Student: The target is a fibronectin type-III domain-containing protein from Rotaria sp. Silwood1, possibly just one domain of it, and the binder is a 69-residue miniprotein.

Target: MLMNFKIIGNVVFQSDYFSHRTFRLPPQTPPQYVSIRQPEREKDKRVRLFGNVYVYKLEVEWRGISTSSDEEPLEGYMVKVWEQYQSIRNATIYYVDGSQYTVMIDNLHKNRNYKLRVQAWSLGGEGKYSSPAKEFRFGEL

Starting binder: MKYKKFTDAFLQKIRRELGLSDEEFRRFKRLEEKVKNGEASPAERERFEAQILLSPLKAREARLAARRQ

How do they fit together?

Tutor: Every structure and binding effect here is computed, and none is measured. The binder's strand pairs with a target strand through backbone hydrogen bonds to Ile93 and Tyr95. Its first helix lies against target Tyr95, Val96 and Trp121, and its third reaches target Phe23 and Leu123.

Student: What happens if the binder changes Met1 to Gln, Phe10 to Leu and Glu46 to Lys?

Tutor: Only Phe10 has steady contacts, with target Tyr95, Val96, Asp97 and Trp121. The variant ranks worse than the start and has no reliable pose. Leucine may cover that aromatic patch less well, though the other edits could contribute.

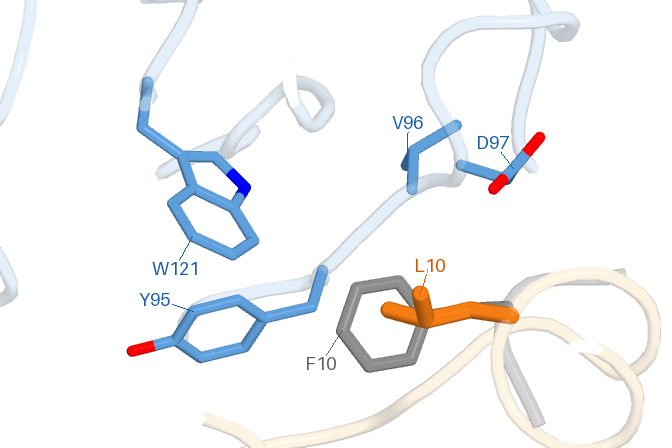
Binder Phe10 to Leu near target Tyr95 and Trp121, with the old side chain gray, the new one orange and target residues blue. These views use one predicted model apiece and draw its polar contacts as dashes; the description keeps to bonds found in a majority of the models.

Student: And Lys4 to Glu with Leu57 to Glu?

Tutor: Lys4 rests on target Tyr95, and Leu57 on target Phe18, Phe23 and Leu123. This scores below the start, with its placement uncertain. A charge among those hydrophobic residues is one plausible cost.

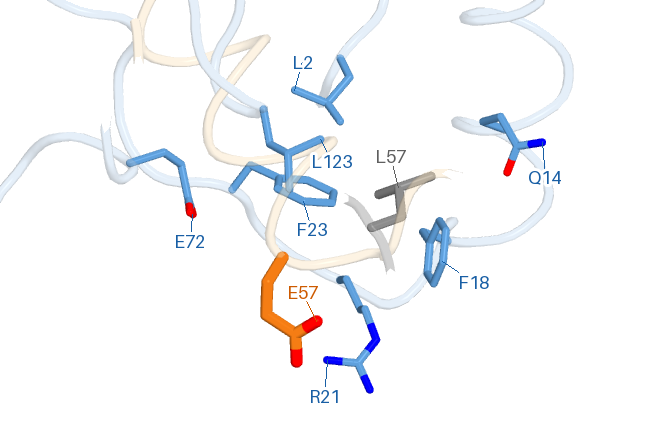
Binder Leu57 to Glu, overlaid on the starting pose near target Phe18, Phe23 and Leu123.

Student: What about Phe6 to Leu, Ala50 to Pro and Leu64 to Gly?

Tutor: Phe6 leans on target Tyr95, while the others make no lasting contact. The combination is predicted to be harmful, and no clear pose emerges. Proline and glycine could both destabilize the third helix.

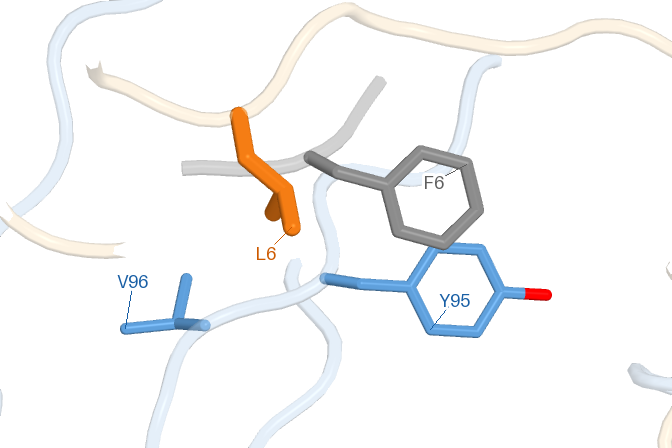
Binder Phe6 to Leu, overlaid on the starting pose beside target Tyr95 and Val96.

Student: What does Lys5 to Ile do?

Tutor: Lys5 packs against target Thr92 and Tyr94, makes backbone bonds to Ile93 and Tyr95, and forms a salt bridge with Asp106. The variant ranks better and becomes the current lead. Isoleucine keeps the packing and backbone bonds but gives up the bridge. Its branched, hydrophobic side chain favors strands, which probably outweighs that loss.

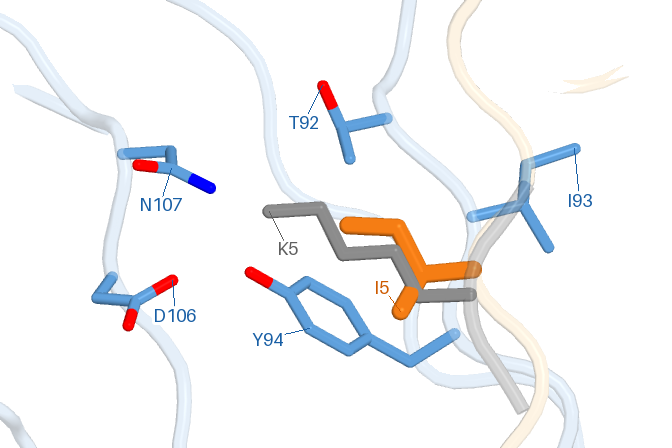
Binder Lys5 to Ile beside target Thr92, Tyr94 and Asp106.

Student: Suppose Leu53 goes to Pro and Leu54 to Phe.

Tutor: Leu53 touches target Phe18, and Leu54 has no steady partner. By the model, this is far less likely to bind than the current lead. The pose is unresolved, perhaps because proline interrupts the helix's backbone hydrogen bonding.

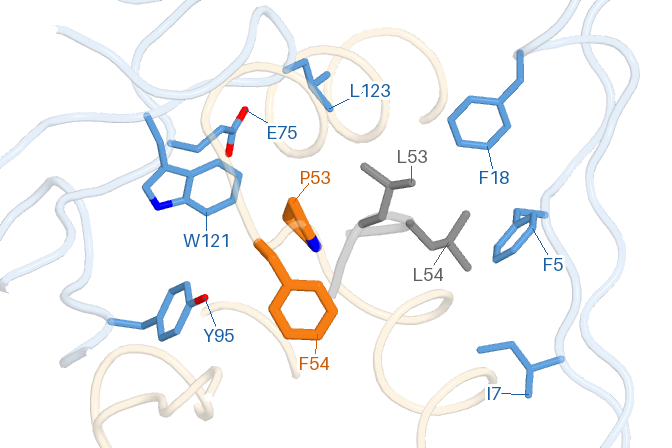
Binder Leu53 to Pro and Leu54 to Phe, overlaid on the lead's pose near target Phe18 and Trp121.

Student: And Phe10 to Glu alone?

Tutor: In the current lead, Phe10 sits against target Tyr95 and Trp121. The edit is predicted to be very harmful, leaving no dependable pose. Glutamate likely fails to replace the ring packing, and it brings negative charge near target Asp97.

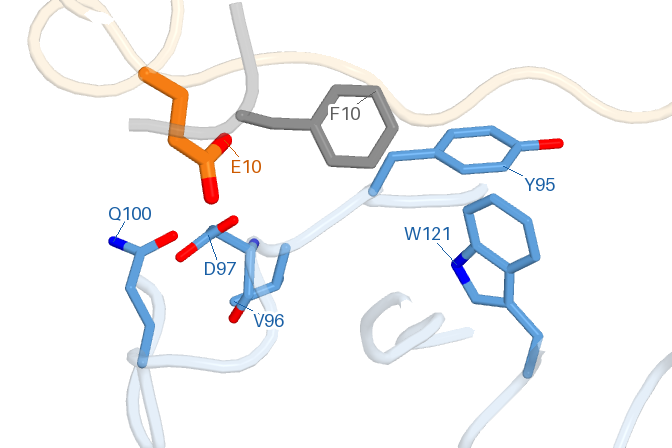
Binder Phe10 to Glu, overlaid on the lead's pose near target Tyr95, Asp97 and Trp121.

Student: How about Tyr3 to Leu, Thr7 to Gly and Glu61 to Val?

Tutor: Tyr3's backbone pairs with target Ile93. Thr7 bonds to target Tyr95 and Gln100 and touches Val96, while Glu61 engages target Tyr17 and Arg21. The variant scores far below the current lead and cannot be placed with confidence. Glycine may loosen the strand's end, and valine cannot keep the Arg21 salt bridge.

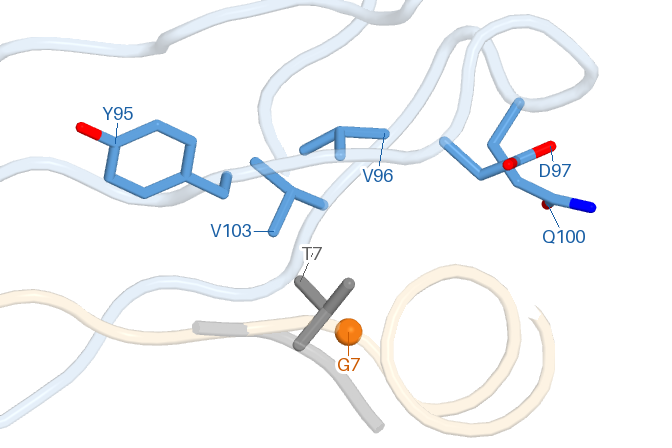
Binder Thr7 to Gly near target Tyr95, Val96 and Gln100.

Student: What comes of Tyr3 to His with Leu57 to Ile?

Tutor: Tyr3 makes that backbone bond, and Leu57 contacts target Tyr17, Phe18, Phe23 and Leu123. This ranks far better and is now the current lead. His3 keeps the bond, while Ile57 retains only Leu123. The contacts don't explain the gain, and neither edit can be credited alone.

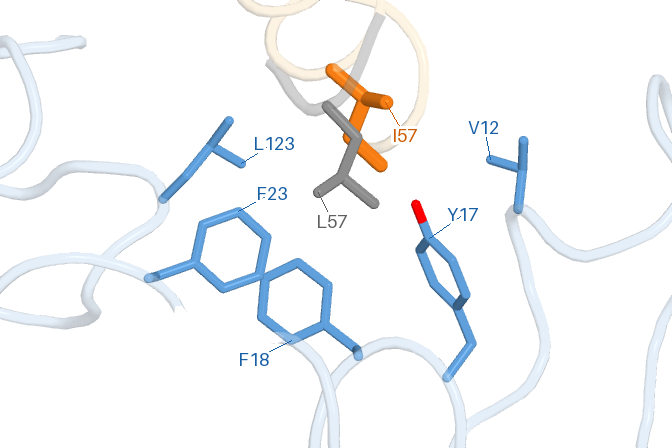
Binder Leu57 to Ile near target Tyr17, Phe18, Phe23 and Leu123.

Student: What about Phe6 to Tyr, Phe10 to Tyr and Lys13 to Arg?

Tutor: Both rings touch target Tyr95, with Phe10 also reaching Val96 and Trp121. Lys13 packs against target Glu75 and forms a salt bridge with it. The variant scores below the current lead. The tyrosines preserve the ring contacts, and Arg13 bridges target Glu75 and Asp97, so added polar contacts need not bring a predicted gain.

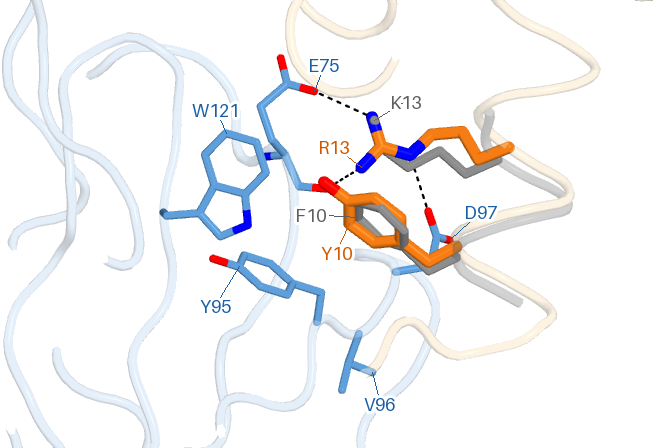
Binder Phe10 to Tyr and Lys13 to Arg near target Glu75, Tyr95, Asp97 and Trp121.

Student: And Thr7 to Met, Arg16 to Phe and Arg63 to Leu?

Tutor: Thr7 bonds to target Tyr95's backbone and touches Val96. Arg16 grazes target Asp97, and Arg63 rests on target Pro73. Together the edits are predicted to be very harmful, with no trustworthy pose. Losing threonine's hydroxyl may matter, as may removing positive charge near an acidic surface.

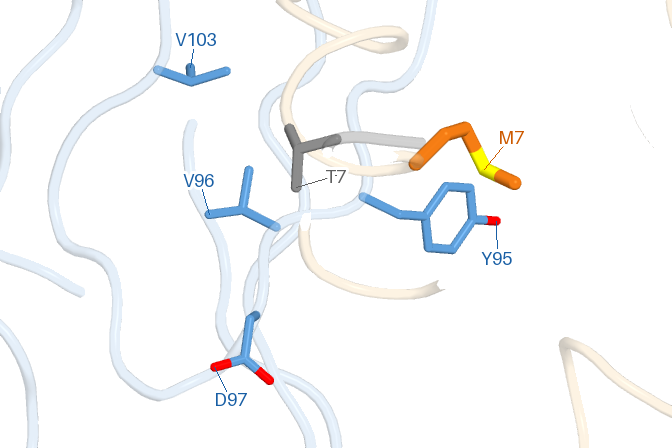
Binder Thr7 to Met, overlaid on the lead's pose near target Tyr95 and Val96.

Student: What if Glu17 goes to Lys?

Tutor: Glu17 lies close to target Glu75, a like charge. The variant ranks far worse than the current lead. Lys17 finds no steady partner, and binder Lys13 stops packing on Glu75 while gaining a bridge to target Asp97. Glu17 may help position Lys13, one helical turn away, despite the apparent repulsion.

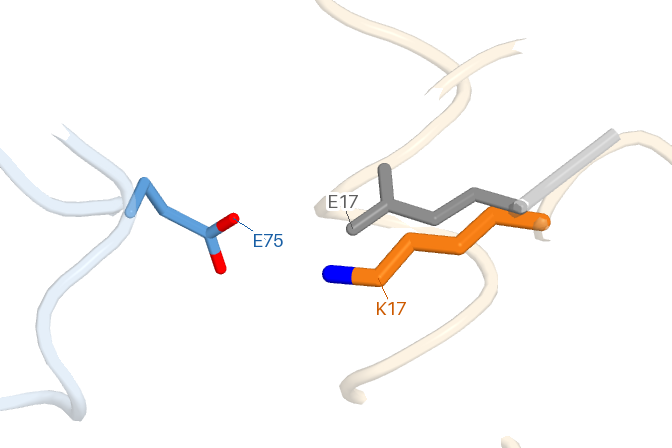
Binder Glu17 to Lys near target Glu75.

Student: How do Arg60 to Trp and Arg63 to Lys fare?

Tutor: Arg60 lies on target Phe23 and Leu123 and forms a salt bridge with Glu72, though it is near Arg21. Arg63 touches target Pro73. The model makes this far less likely to bind than the current lead. Trp60 packs only on Arg21, and Lys63 loses contact. Arginine's long chain and charged tip probably suit this mixed surface at position 60, although the edits aren't separated.

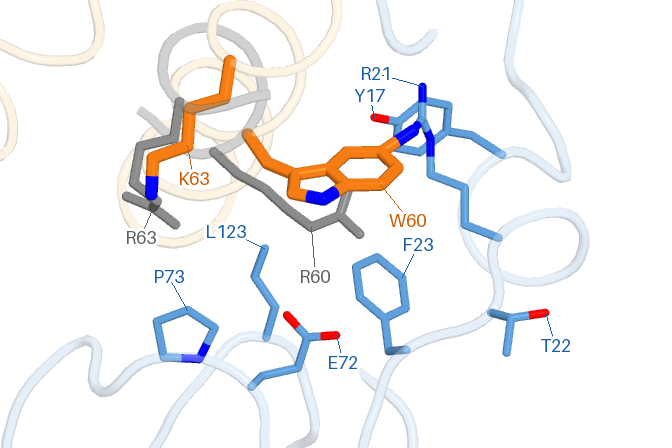
Binder Arg60 to Trp and Arg63 to Lys near target Arg21, Phe23, Glu72 and Pro73.

Student: What about Phe6 to Tyr, Ala9 to Lys and Phe10 to Tyr?

Tutor: The rings sit on the target's Tyr95 patch, and Ala9 touches target Gln100. This scores above the current lead and replaces it. Those contacts persist, and His3 now packs on target Thr92. The same tyrosines ranked worse alongside Arg13, suggesting that Lys9 helps, Arg13 hurts, or both.

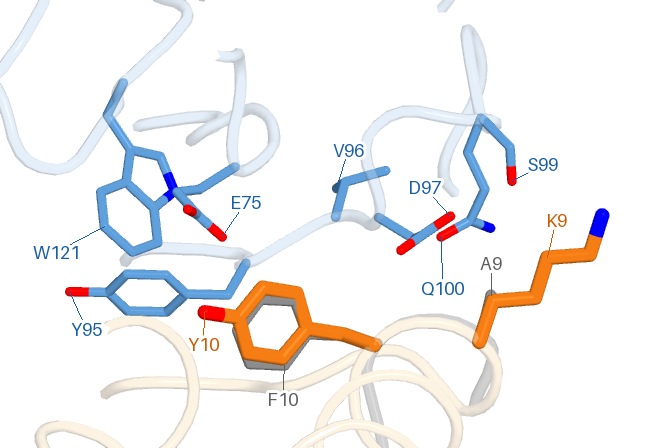
Binder Phe10 to Tyr and Ala9 to Lys near target Tyr95, Gln100 and Trp121.

Student: And Ile5 to Val, Tyr10 to Asp and Ile57 to Val?

Tutor: Ile5 packs on target Thr92 and Tyr94, Tyr10 on the patch around target Trp121, and Ile57 now on target Phe13. The variant ranks far worse, with no convincing pose. All the side chains shrink, but aspartate is a likely culprit, given glutamate's result at position 10.

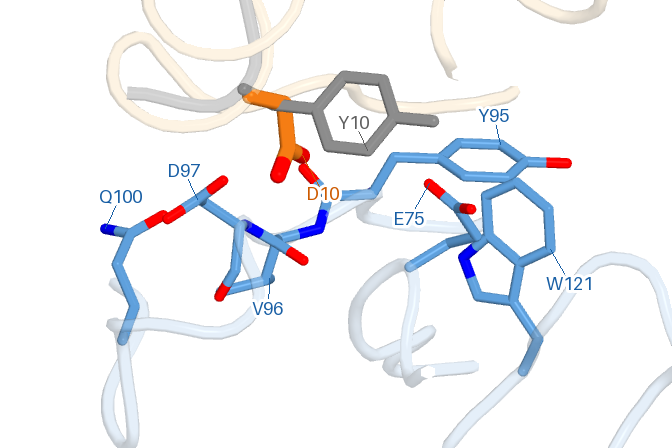
Binder Tyr10 to Asp, overlaid on the lead's pose near target Tyr95, Asp97 and Trp121.

Student: Suppose His3 goes to Ile, Gln51 to Leu and Leu53 to Pro.

Tutor: His3 touches target Thr92 and pairs with Ile93, while the others have no steady contact. This scores far below the current lead. Ile3 keeps those contacts and Leu51 reaches target Ile8, but the binder shifts, separating Pro56 from target Glu75 and Arg60 from target Glu72. Pro53 may be distorting the helix.

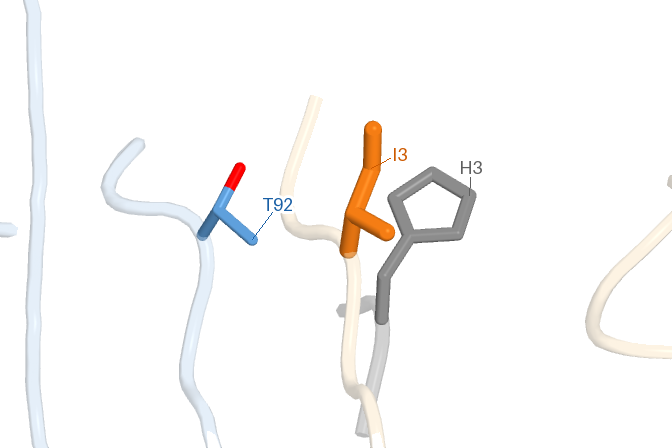
Binder His3 to Ile beside target Thr92.

Student: What about Leu54 to Gly, Ile57 to Phe and Glu61 to Phe?

Tutor: Here only Ile57 has a steady partner, target Phe13. By the model, the variant is much less likely to bind, and its position is unclear. Glycine could weaken the helix, or the rings could crowd the interface.

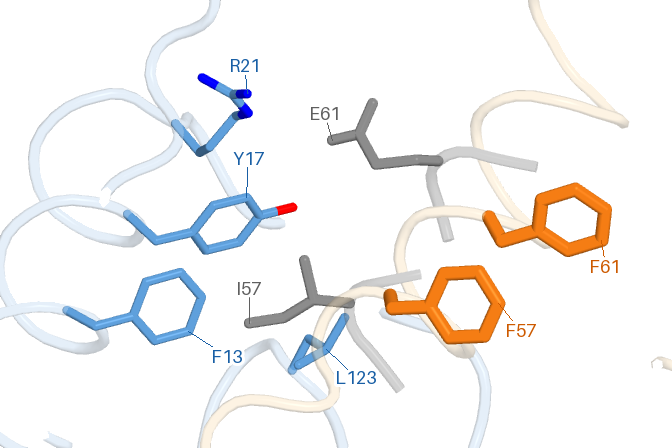
Binder Ile57 to Phe and Glu61 to Phe, overlaid on the lead's pose near target Phe13, Tyr17 and Arg21.

Student: And His3 to Ile with Leu20 to Met?

Tutor: His3 meets target Thr92 and Ile93, while Leu20 makes no lasting contact. The pair is predicted to be harmless, ranking about level with the current lead, which stays. Ile3 preserves the contacts, and Met20 adds none. That suggests the earlier drop with Ile3 comes from Leu51 or Pro53.

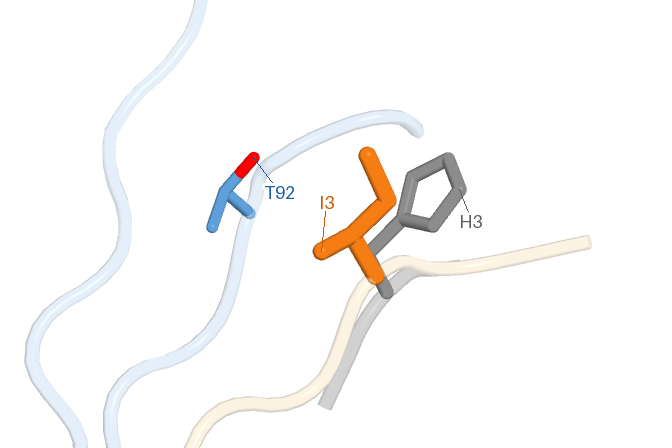
Binder His3 to Ile next to target Thr92.

Student: Which design comes out best overall?

Tutor: The one carrying Tyr3 to His, Lys5 to Ile, Phe6 to Tyr, Ala9 to Lys, Phe10 to Tyr and Leu57 to Ile. It ranks far better than the start, and its predicted interface is confident.

Final binder: MKHKIYTDKYLQKIRRELGLSDEEFRRFKRLEEKVKNGEASPAERERFEAQILLSPIKAREARLAARRQ

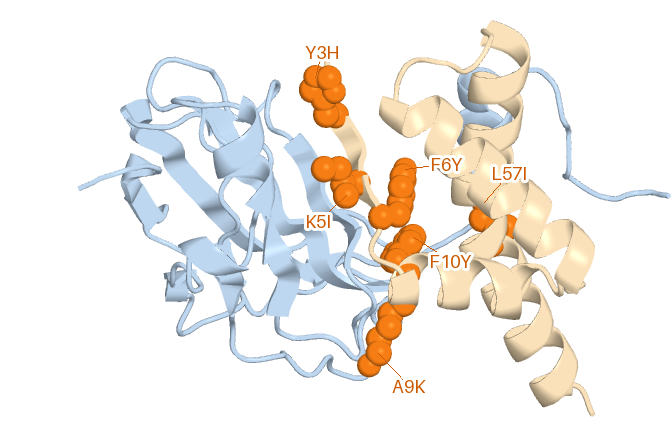
The whole final complex, with the target pale blue, the binder pale orange and side chains that differ from the start as orange spheres.

Student: So what does this target want from a binder?

Tutor: The predictions favor a strand whose positions 3, 5 and 7 pair with target Ile93 and Tyr95. Position 3 accepts histidine or isoleucine, while isoleucine at 5 suits target Thr92 and Tyr94. The best design keeps threonine at 7, lysine at 9 by target Gln100, and aromatic rings at 6 and 10 on the target's Tyr95 and Trp121 patch. Near target Glu75, the predictions favor keeping Lys13 and Glu17. In the third helix, they favor a medium-sized hydrophobic residue at 57 and arginine at 60, reaching target Phe23, Leu123 and Glu72.

They argue against acidic residues at 10 and lysine at 17. More tentatively, since these come only in combinations, they disfavor replacing Thr7, putting a charge at 57, and adding bulky rings, proline or glycine to the third helix.